Reshaping a minibinder against a bacterial sorting domain protein

The target is the secretion system C-terminal sorting domain-containing protein from candidate division Zixibacteria bacterium CG_4_9_14_3_um_filter_46_8.

Target sequence: MKVANTSRPATEVIAERNGIIPSQFGLADAHPNPFNAQTNITFGMPTAGNVNLDIFNLMGQKVATLVNGNMEAGQHTVTWDAANFSSGIYFYKLTAGENTVTKRMALLK

Starting binder, our first reference: DELSEEEREERDALLQAIGMAVENAEENGLSRDELREALEEIREEYSLKMFRQALERVKEMAAKQTDDMADFLLTIIAALEDFLAENQ

Backbone model:
Amino acid sequence: MKVANTSRPATEVIAERNGIIPSQFGLADAHPNPFNAQTNITFGMPTAGNVNLDIFNLMGQKVATLVNGNMEAGQHTVTWDAANFSSGIYFYKLTAGENTVTKRMALLK
Amino acid sequence: DELSEEEREERDALLQAIGMAVENAEENGLSRDELREALEEIREEYSLKMFRQALERVKEMAAKQTDDMADFLLTIIAALEDFLAENQ
């Protein structure tokens, strides 16, 4: 179990409704996963702030940035179009201030 | 040096295959025997020398990472060490 300034894994059920403010900073499992070409990544912001959502390959190289900037409080969903990437394991990392959450997903073409 | 460009590409392809096998095992709750079977299938296409090169590479990668990325790489290391101990 990791001990960091975020004490929970990003396992929250993501509400798809407008106006829901999550009580905790969180990163949901990508859907679909595994995925063929595209997947959706949802994260929660309990308060507005600057956030990065970056994609890394298994080798640790950053291969994409999906979000970089100020985001409002609420739930946010972004799509990663990985049609031009190779099958493999990828990590998606959400960083907001001192909070960091990383999850992994599998691209199966 | 130790590896040609072609050998490095082969090593990295092997690491991807092993990573996919480990991820599948974790996602689906596979036993250690089931994971070993998956690694044996991969072994049909790669030499044990290449498996040892992949282990060395992933150790280098894990030393450079933190958090959940490092945790996954450490899982790959453990799986490879177990596999190699049984094969030599």

Nothing here is measured in a lab; every structure and outcome is a computed prediction.

The binder's Asp68 rests against target Thr102, and its Phe72 against target Leu58, Ile89, Phe91 and Arg104. Does asparagine in place of Asp68, with valine in place of Phe72, reduce predicted binding? Yes, greatly. No reliable bound structure emerges, perhaps because valine cannot span the surface the ring covers.

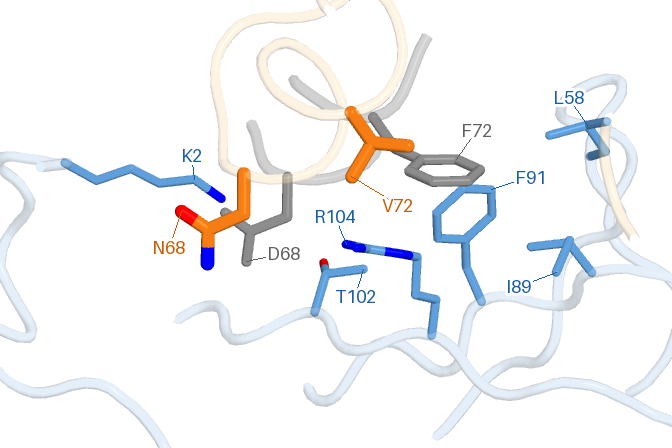
Binder Val72 and Asn68 overlaid on the earlier pose near target Phe91 and Thr102, with old side chains gray, new ones orange and target residues blue. Throughout, dashed lines are the polar contacts of just the one model drawn; only those that persist from model to model count as bonds in the text.

The binder's Glu26 forms a salt bridge with target Arg104, while its Asp68 meets target Thr102. Is arginine in place of Glu26, with valine in place of Asp68, predicted to strengthen or weaken binding? It is predicted to strengthen it, and this becomes the reference.

Val68 reaches target Phe91 as well as Thr102, and binder Ile76 picks up target Leu58. The added nonpolar contact may outweigh two apparent costs: Arg26 puts positive charge beside target Arg104, and binder Asp67 loses its salt bridge to target Lys93.

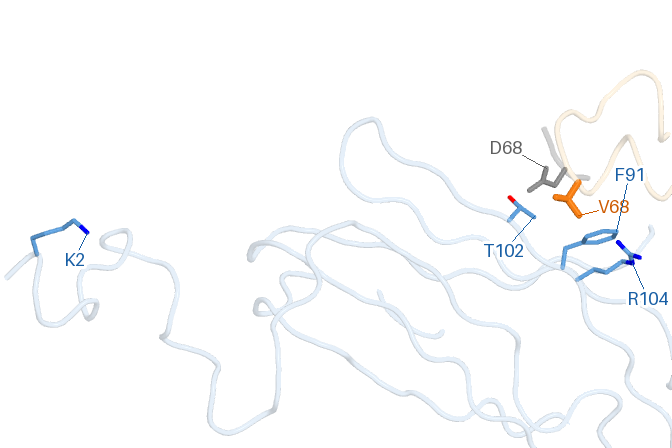
Valine in place of binder Asp68, near target Phe91 and Thr102.

The binder's Met20 lies across target Gly88, Ile89, Ala106 and Leu108, while its Arg57 has no lasting partner. Do leucine in place of Met20 and phenylalanine in place of Arg57 make a better predicted binder? Yes, they do, and both carry forward. Leu20 trades target Ala106 for Ser87, Phe57 settles against target Met59, and binder Gln16 lets go of target Leu58. An aromatic ring suits methionine's oily side chain, though either replacement could supply the gain.

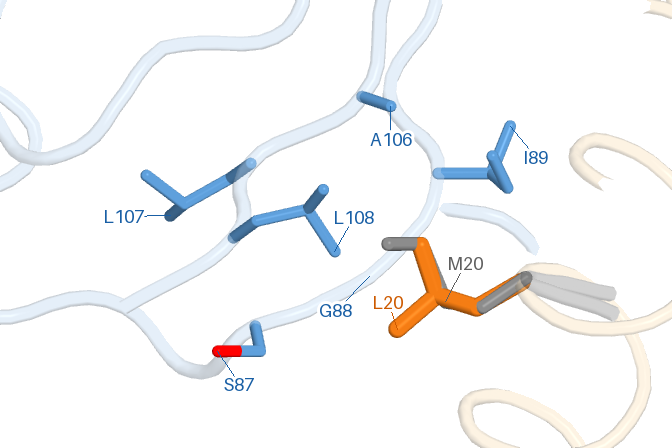
Leucine in place of binder Met20, near target Ser87, Ile89 and Leu108.

The binder's Gln16 touches target Met59 and Gly88 and hydrogen-bonds to the backbone of Ile89; its Phe72 covers the patch around target Phe91. With leucine in place of Gln16 and tyrosine in place of Phe72, is modelled affinity enhanced over the reference? No, it is sharply diminished, and the binder's placement is uncertain. Likely costs are the hydrogen bond that leucine's side chain cannot make and a hydroxyl on a largely nonpolar patch.

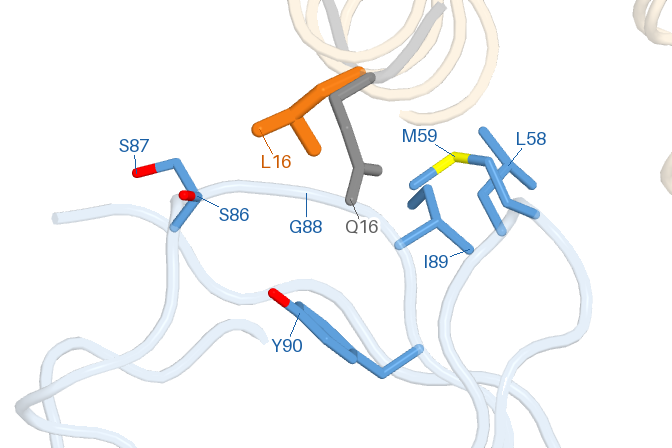
Leucine in place of binder Gln16, overlaid near target Met59, Gly88 and Ile89.

The binder's Glu23 touches target Ile89 and pairs with Arg104, its Glu40 has no steady contact, and its Gln65 grazes target Gly60. Is a variant with aspartate in place of both Glu23 and Glu40, and glutamate in place of Gln65, predicted to be the better binder? No, it is predicted to be far worse. Without a dependable complex, the contacts cannot tell us why.

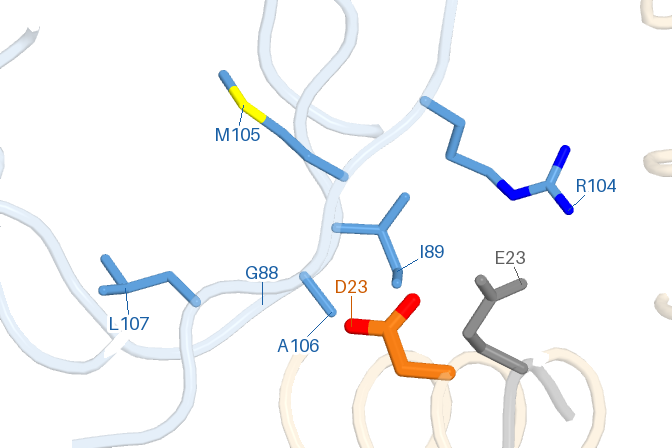
Aspartate in place of binder Glu23, overlaid near target Ile89 and Arg104.

Again the binder's Glu23 meets target Ile89 and Arg104, and its Phe57 meets target Met59. Does tryptophan in place of Glu23, with arginine in place of Phe57, reduce computed binding? Yes, it reduces it. Trp23 lies against target Pro34, Ile89 and Ala106, but Arg57 only brushes Met59. The new packing apparently cannot repay the lost salt bridge and ring contact.

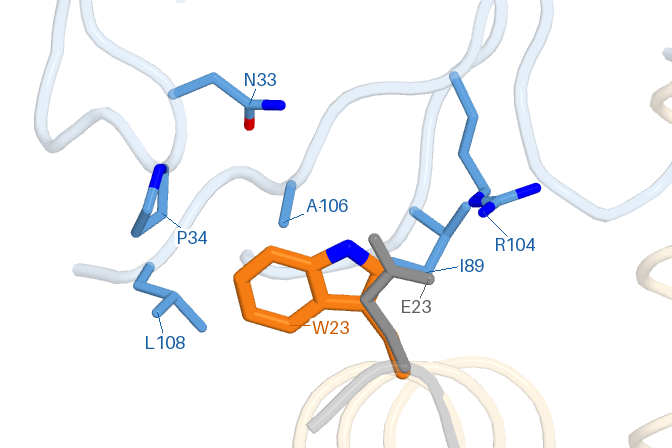
Tryptophan in place of binder Glu23, near target Pro34, Ile89 and Ala106.

The binder's Asp12 and Leu15 touch target Met59, Leu15 also reaches target Leu58, and binder Leu20 covers target Ser87 through Ile89 and Leu108. Is asparagine in place of both Asp12 and Leu15, with phenylalanine in place of Leu20, predicted to strengthen or weaken binding? It is predicted to weaken it severely, leaving no trustworthy arrangement. Lost hydrophobic contact at 15 or crowding at 20 could be responsible.

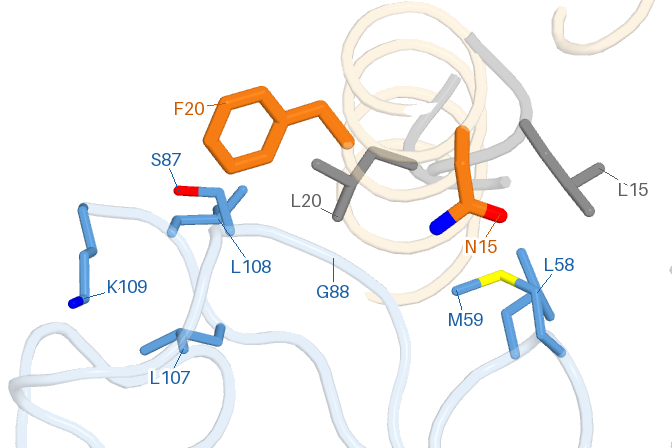
Binder Phe20 and Asn15 in place of leucines, overlaid near target Leu58, Met59 and Leu108.

The binder's Glu23 touches target Ile89 and bridges to Arg104, its Arg26 sits near that same arginine, and its Leu73 touches target Leu58. Do lysine in place of Glu23, glutamate in place of Arg26 and tyrosine in place of Leu73 make a better predicted binder? No, it is about the same, so the reference stays.

Lys23 rests on target Ile89 and Ala106, Glu26 takes over the salt bridge, and Tyr73 both touches target Leu58 and hydrogen-bonds to its backbone. This suggests that the acid facing target Arg104 can come from more than one position.

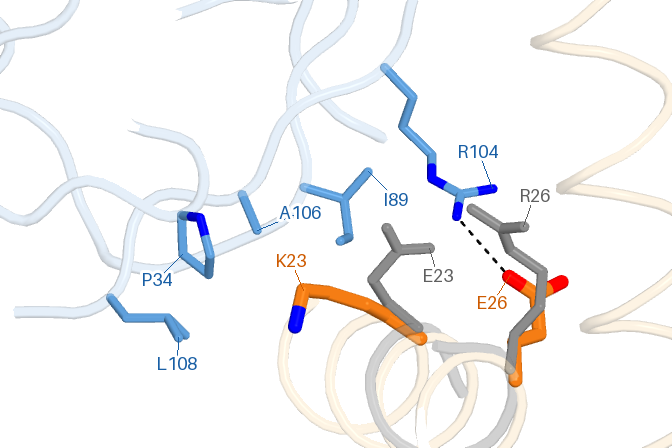
Lysine in place of binder Glu23 and glutamate in place of Arg26, near target Ile89 and Arg104.

Return to the binder's Glu23, on target Ile89 and Arg104, and its Phe57, on target Met59. With methionine in place of each, is predicted affinity enhanced? No, it is much diminished. Met23 keeps the Ile89 contact without the salt bridge, and Met57 hardly reaches target Met59. As in the tryptophan step, losing acid and ring together seems costly.

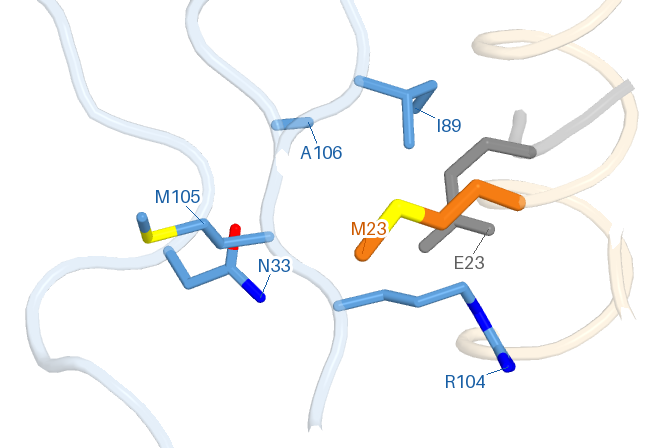
Methionine in place of binder Glu23, near target Ile89 and Arg104.

The binder's Asp12 leans on target Met59, and its Phe72 on target Leu58, Ile89, Phe91 and Arg104. Is a variant with arginine in place of Asp12 and glutamine in place of Phe72 predicted to bind better? No, it is predicted to bind far worse, with no settled position on the target. A polar amide is probably a poor substitute for the ring, though the charge reversal at 12 may contribute.

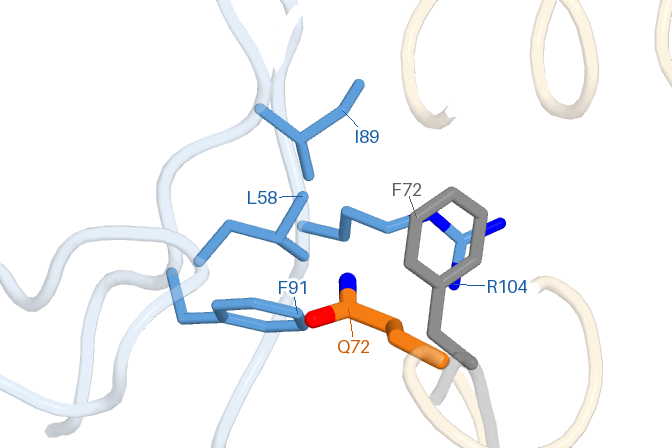
Glutamine in place of binder Phe72, overlaid near target Leu58, Ile89 and Phe91.

The binder's Leu20 lies by target Ile89 and Leu108, its Gln65 skims target Gly60, and its Phe72 covers the target's Phe91 patch. Do phenylalanine in place of Leu20, threonine in place of Gln65 and arginine in place of Phe72 reduce expected binding? Yes, drastically, and no convincing complex forms. Arg72 would bring positive charge onto nonpolar residues beside target Arg104, and Phe20 may be too bulky.

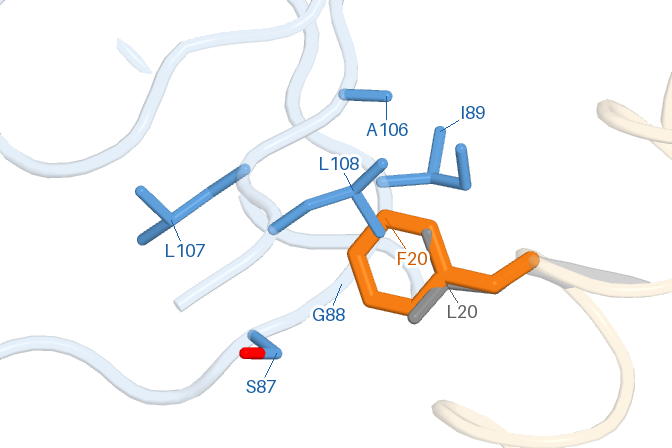
Phenylalanine in place of binder Leu20, overlaid near target Gly88, Ile89 and Leu108.

The binder's Leu15 contacts target Leu58 and Met59, and its Phe72 spans target Leu58, Ile89, Phe91 and Arg104. Is tryptophan in place of Leu15, with glutamine in place of Phe72, predicted to strengthen or weaken binding? It is predicted to weaken it greatly, and the new contacts are unresolved. The missing ring is again a suspect, as is tryptophan's size.

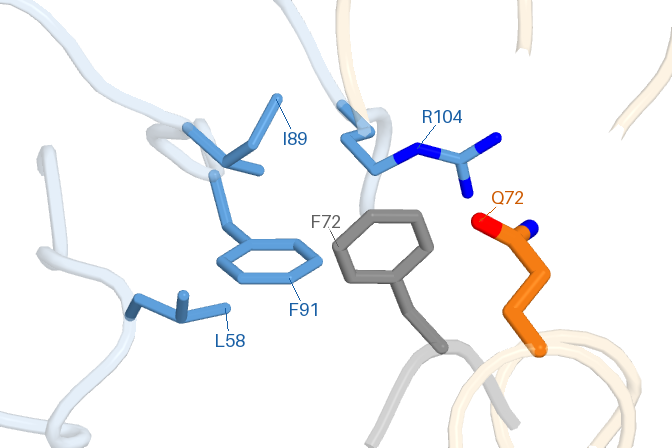
Glutamine in place of binder Phe72, overlaid near target Ile89, Phe91 and Arg104.

The binder's Glu23 meets target Ile89 and Arg104, its Val68 meets target Phe91 and Thr102, and its Ala70 makes no consistent contact. Do aspartate in place of Glu23, glutamate in place of Val68 and glycine in place of Ala70 make a better predicted binder? Yes, they do, giving a new reference.

Asp23 keeps both contacts, and Gly70 still has no steady partner. Glu68 stretches along target Phe91, Thr102, Lys103 and Arg104, forming a salt bridge to that arginine, as binder Glu27 now does too. Binder Asp67 gains target Thr102 and binder Met69 gains target Phe56, while binder Leu73 slips from target Leu58. Surrounding the arginine with acids plausibly explains the improvement. Notice that Asp23 also appears in an earlier, much poorer variant, so the accompanying replacements matter.

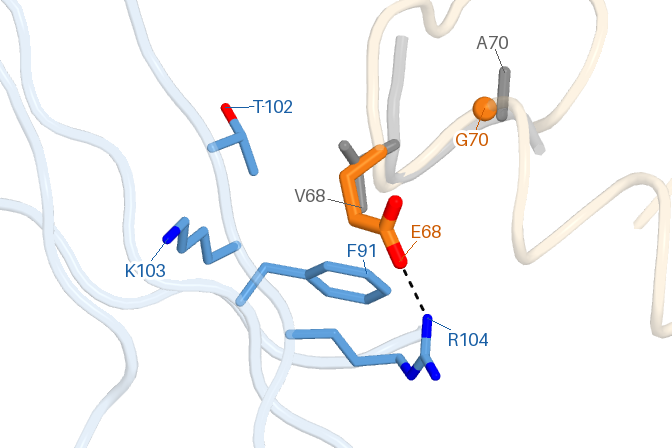
Glutamate in place of binder Val68 and glycine in place of Ala70, with target Phe91, Thr102 and Arg104.

The binder's Gln16 touches target Met59 and Gly88 and bonds to the Ile89 backbone, while its Phe57 also touches Met59. With glutamate in place of Gln16 and glutamine in place of Phe57, is computed affinity enhanced? No, it falls steeply, and the binder cannot be placed reliably. Charged glutamate cannot donate a hydrogen bond as glutamine can, which may compound the loss of the ring.

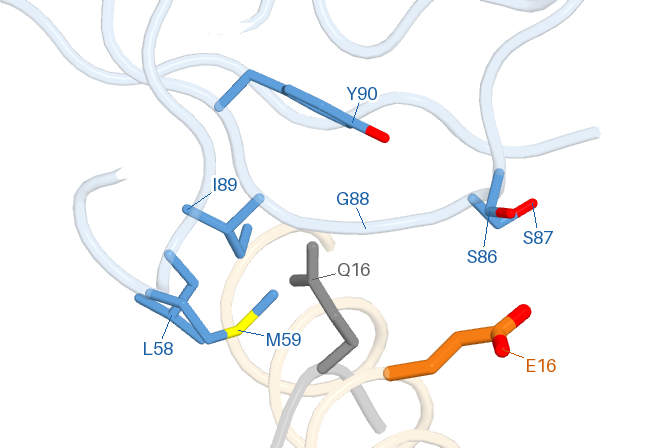
Glutamate in place of binder Gln16, overlaid near target Met59, Gly88 and Ile89.

The binder's Asp67 touches and hydrogen-bonds to target Thr102, while its Leu73 just grazes target Leu58. Is a variant with alanine in place of Asp67 and glutamate in place of Leu73 predicted to be the better binder? No, it is predicted to be much worse, with no clear way of docking. The lost hydrogen bond or a charge near nonpolar Leu58 could account for it.

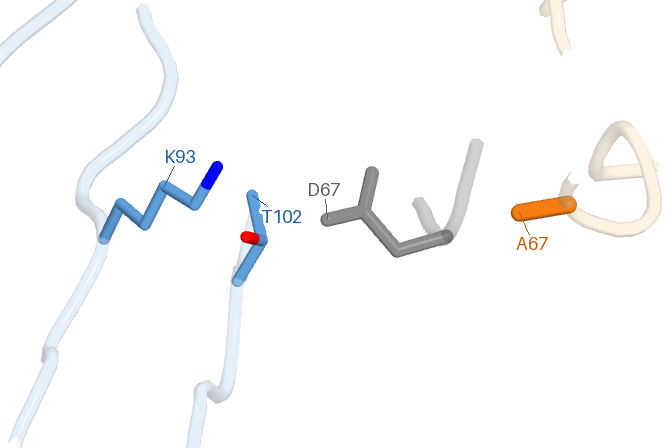
Alanine in place of binder Asp67, overlaid near target Lys93 and Thr102.

The binder's Phe72 presses on target Leu58, Ile89, Phe91 and Arg104, and its Leu73 skims Leu58. Does leucine in place of Phe72, with methionine in place of Leu73, reduce predicted binding? Yes, it reduces it. Leu72 retains only target Ile89 and Phe91, and Met73 scarcely meets Leu58. A smaller hydrophobic side chain seems to do only part of the ring's job.

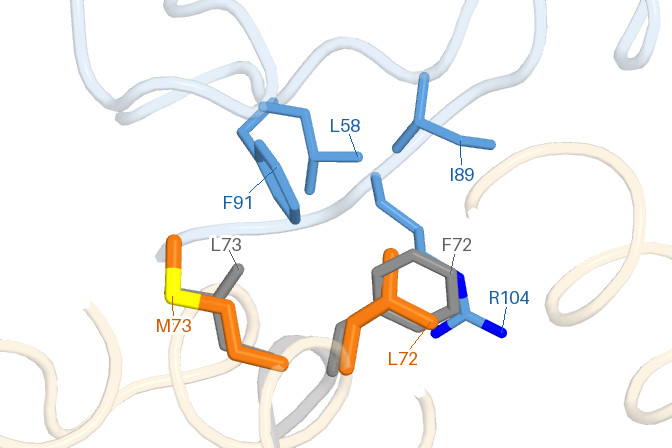
Leucine in place of binder Phe72 and methionine in place of Leu73, near target Leu58, Ile89 and Phe91.

The best design overall carries Leu20, Asp23, Arg26, Phe57, Glu68 and Gly70. It is predicted to bind far better than the start, through a confidently modelled interface.

Final sequence: DELSEEEREERDALLQAIGLAVDNARENGLSRDELREALEEIREEYSLKMFRQALEFVKEMAAKQTDEMGDFLLTIIAALEDFLAENQ

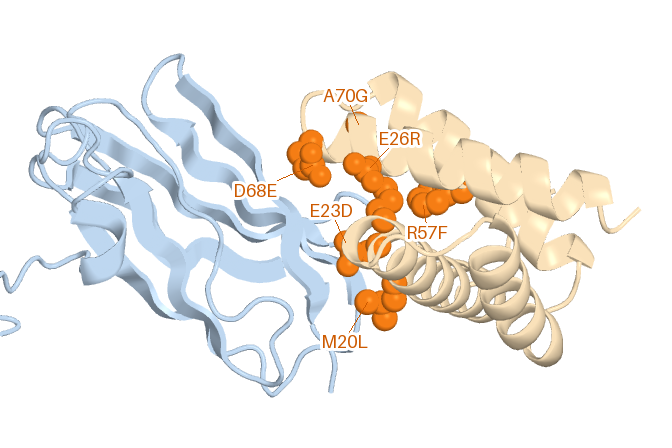
The final complex, target pale blue and binder pale orange, with side chains that differ from the start as orange spheres.

So what does this target want? The predictions favor nonpolar cover for its Leu58, Met59, Ile89 and Phe91, supplied by the binder's Leu15, Leu20, Phe57, Met61, Met69, Phe72 and Ile76. They favor hydrogen bonds from binder Gln16 to the target's Ile89 backbone and from binder Asp67 to target Thr102, along with acids at binder positions 23, 27 and 68 around target Arg104.

On the binder, they argue against giving up phenylalanine at 72 or 57, removing the amide at 16, putting a polar or very large side chain at 15, or enlarging Leu20 to a ring. Every step combines replacements, so each of these preferences remains an inference about any single position.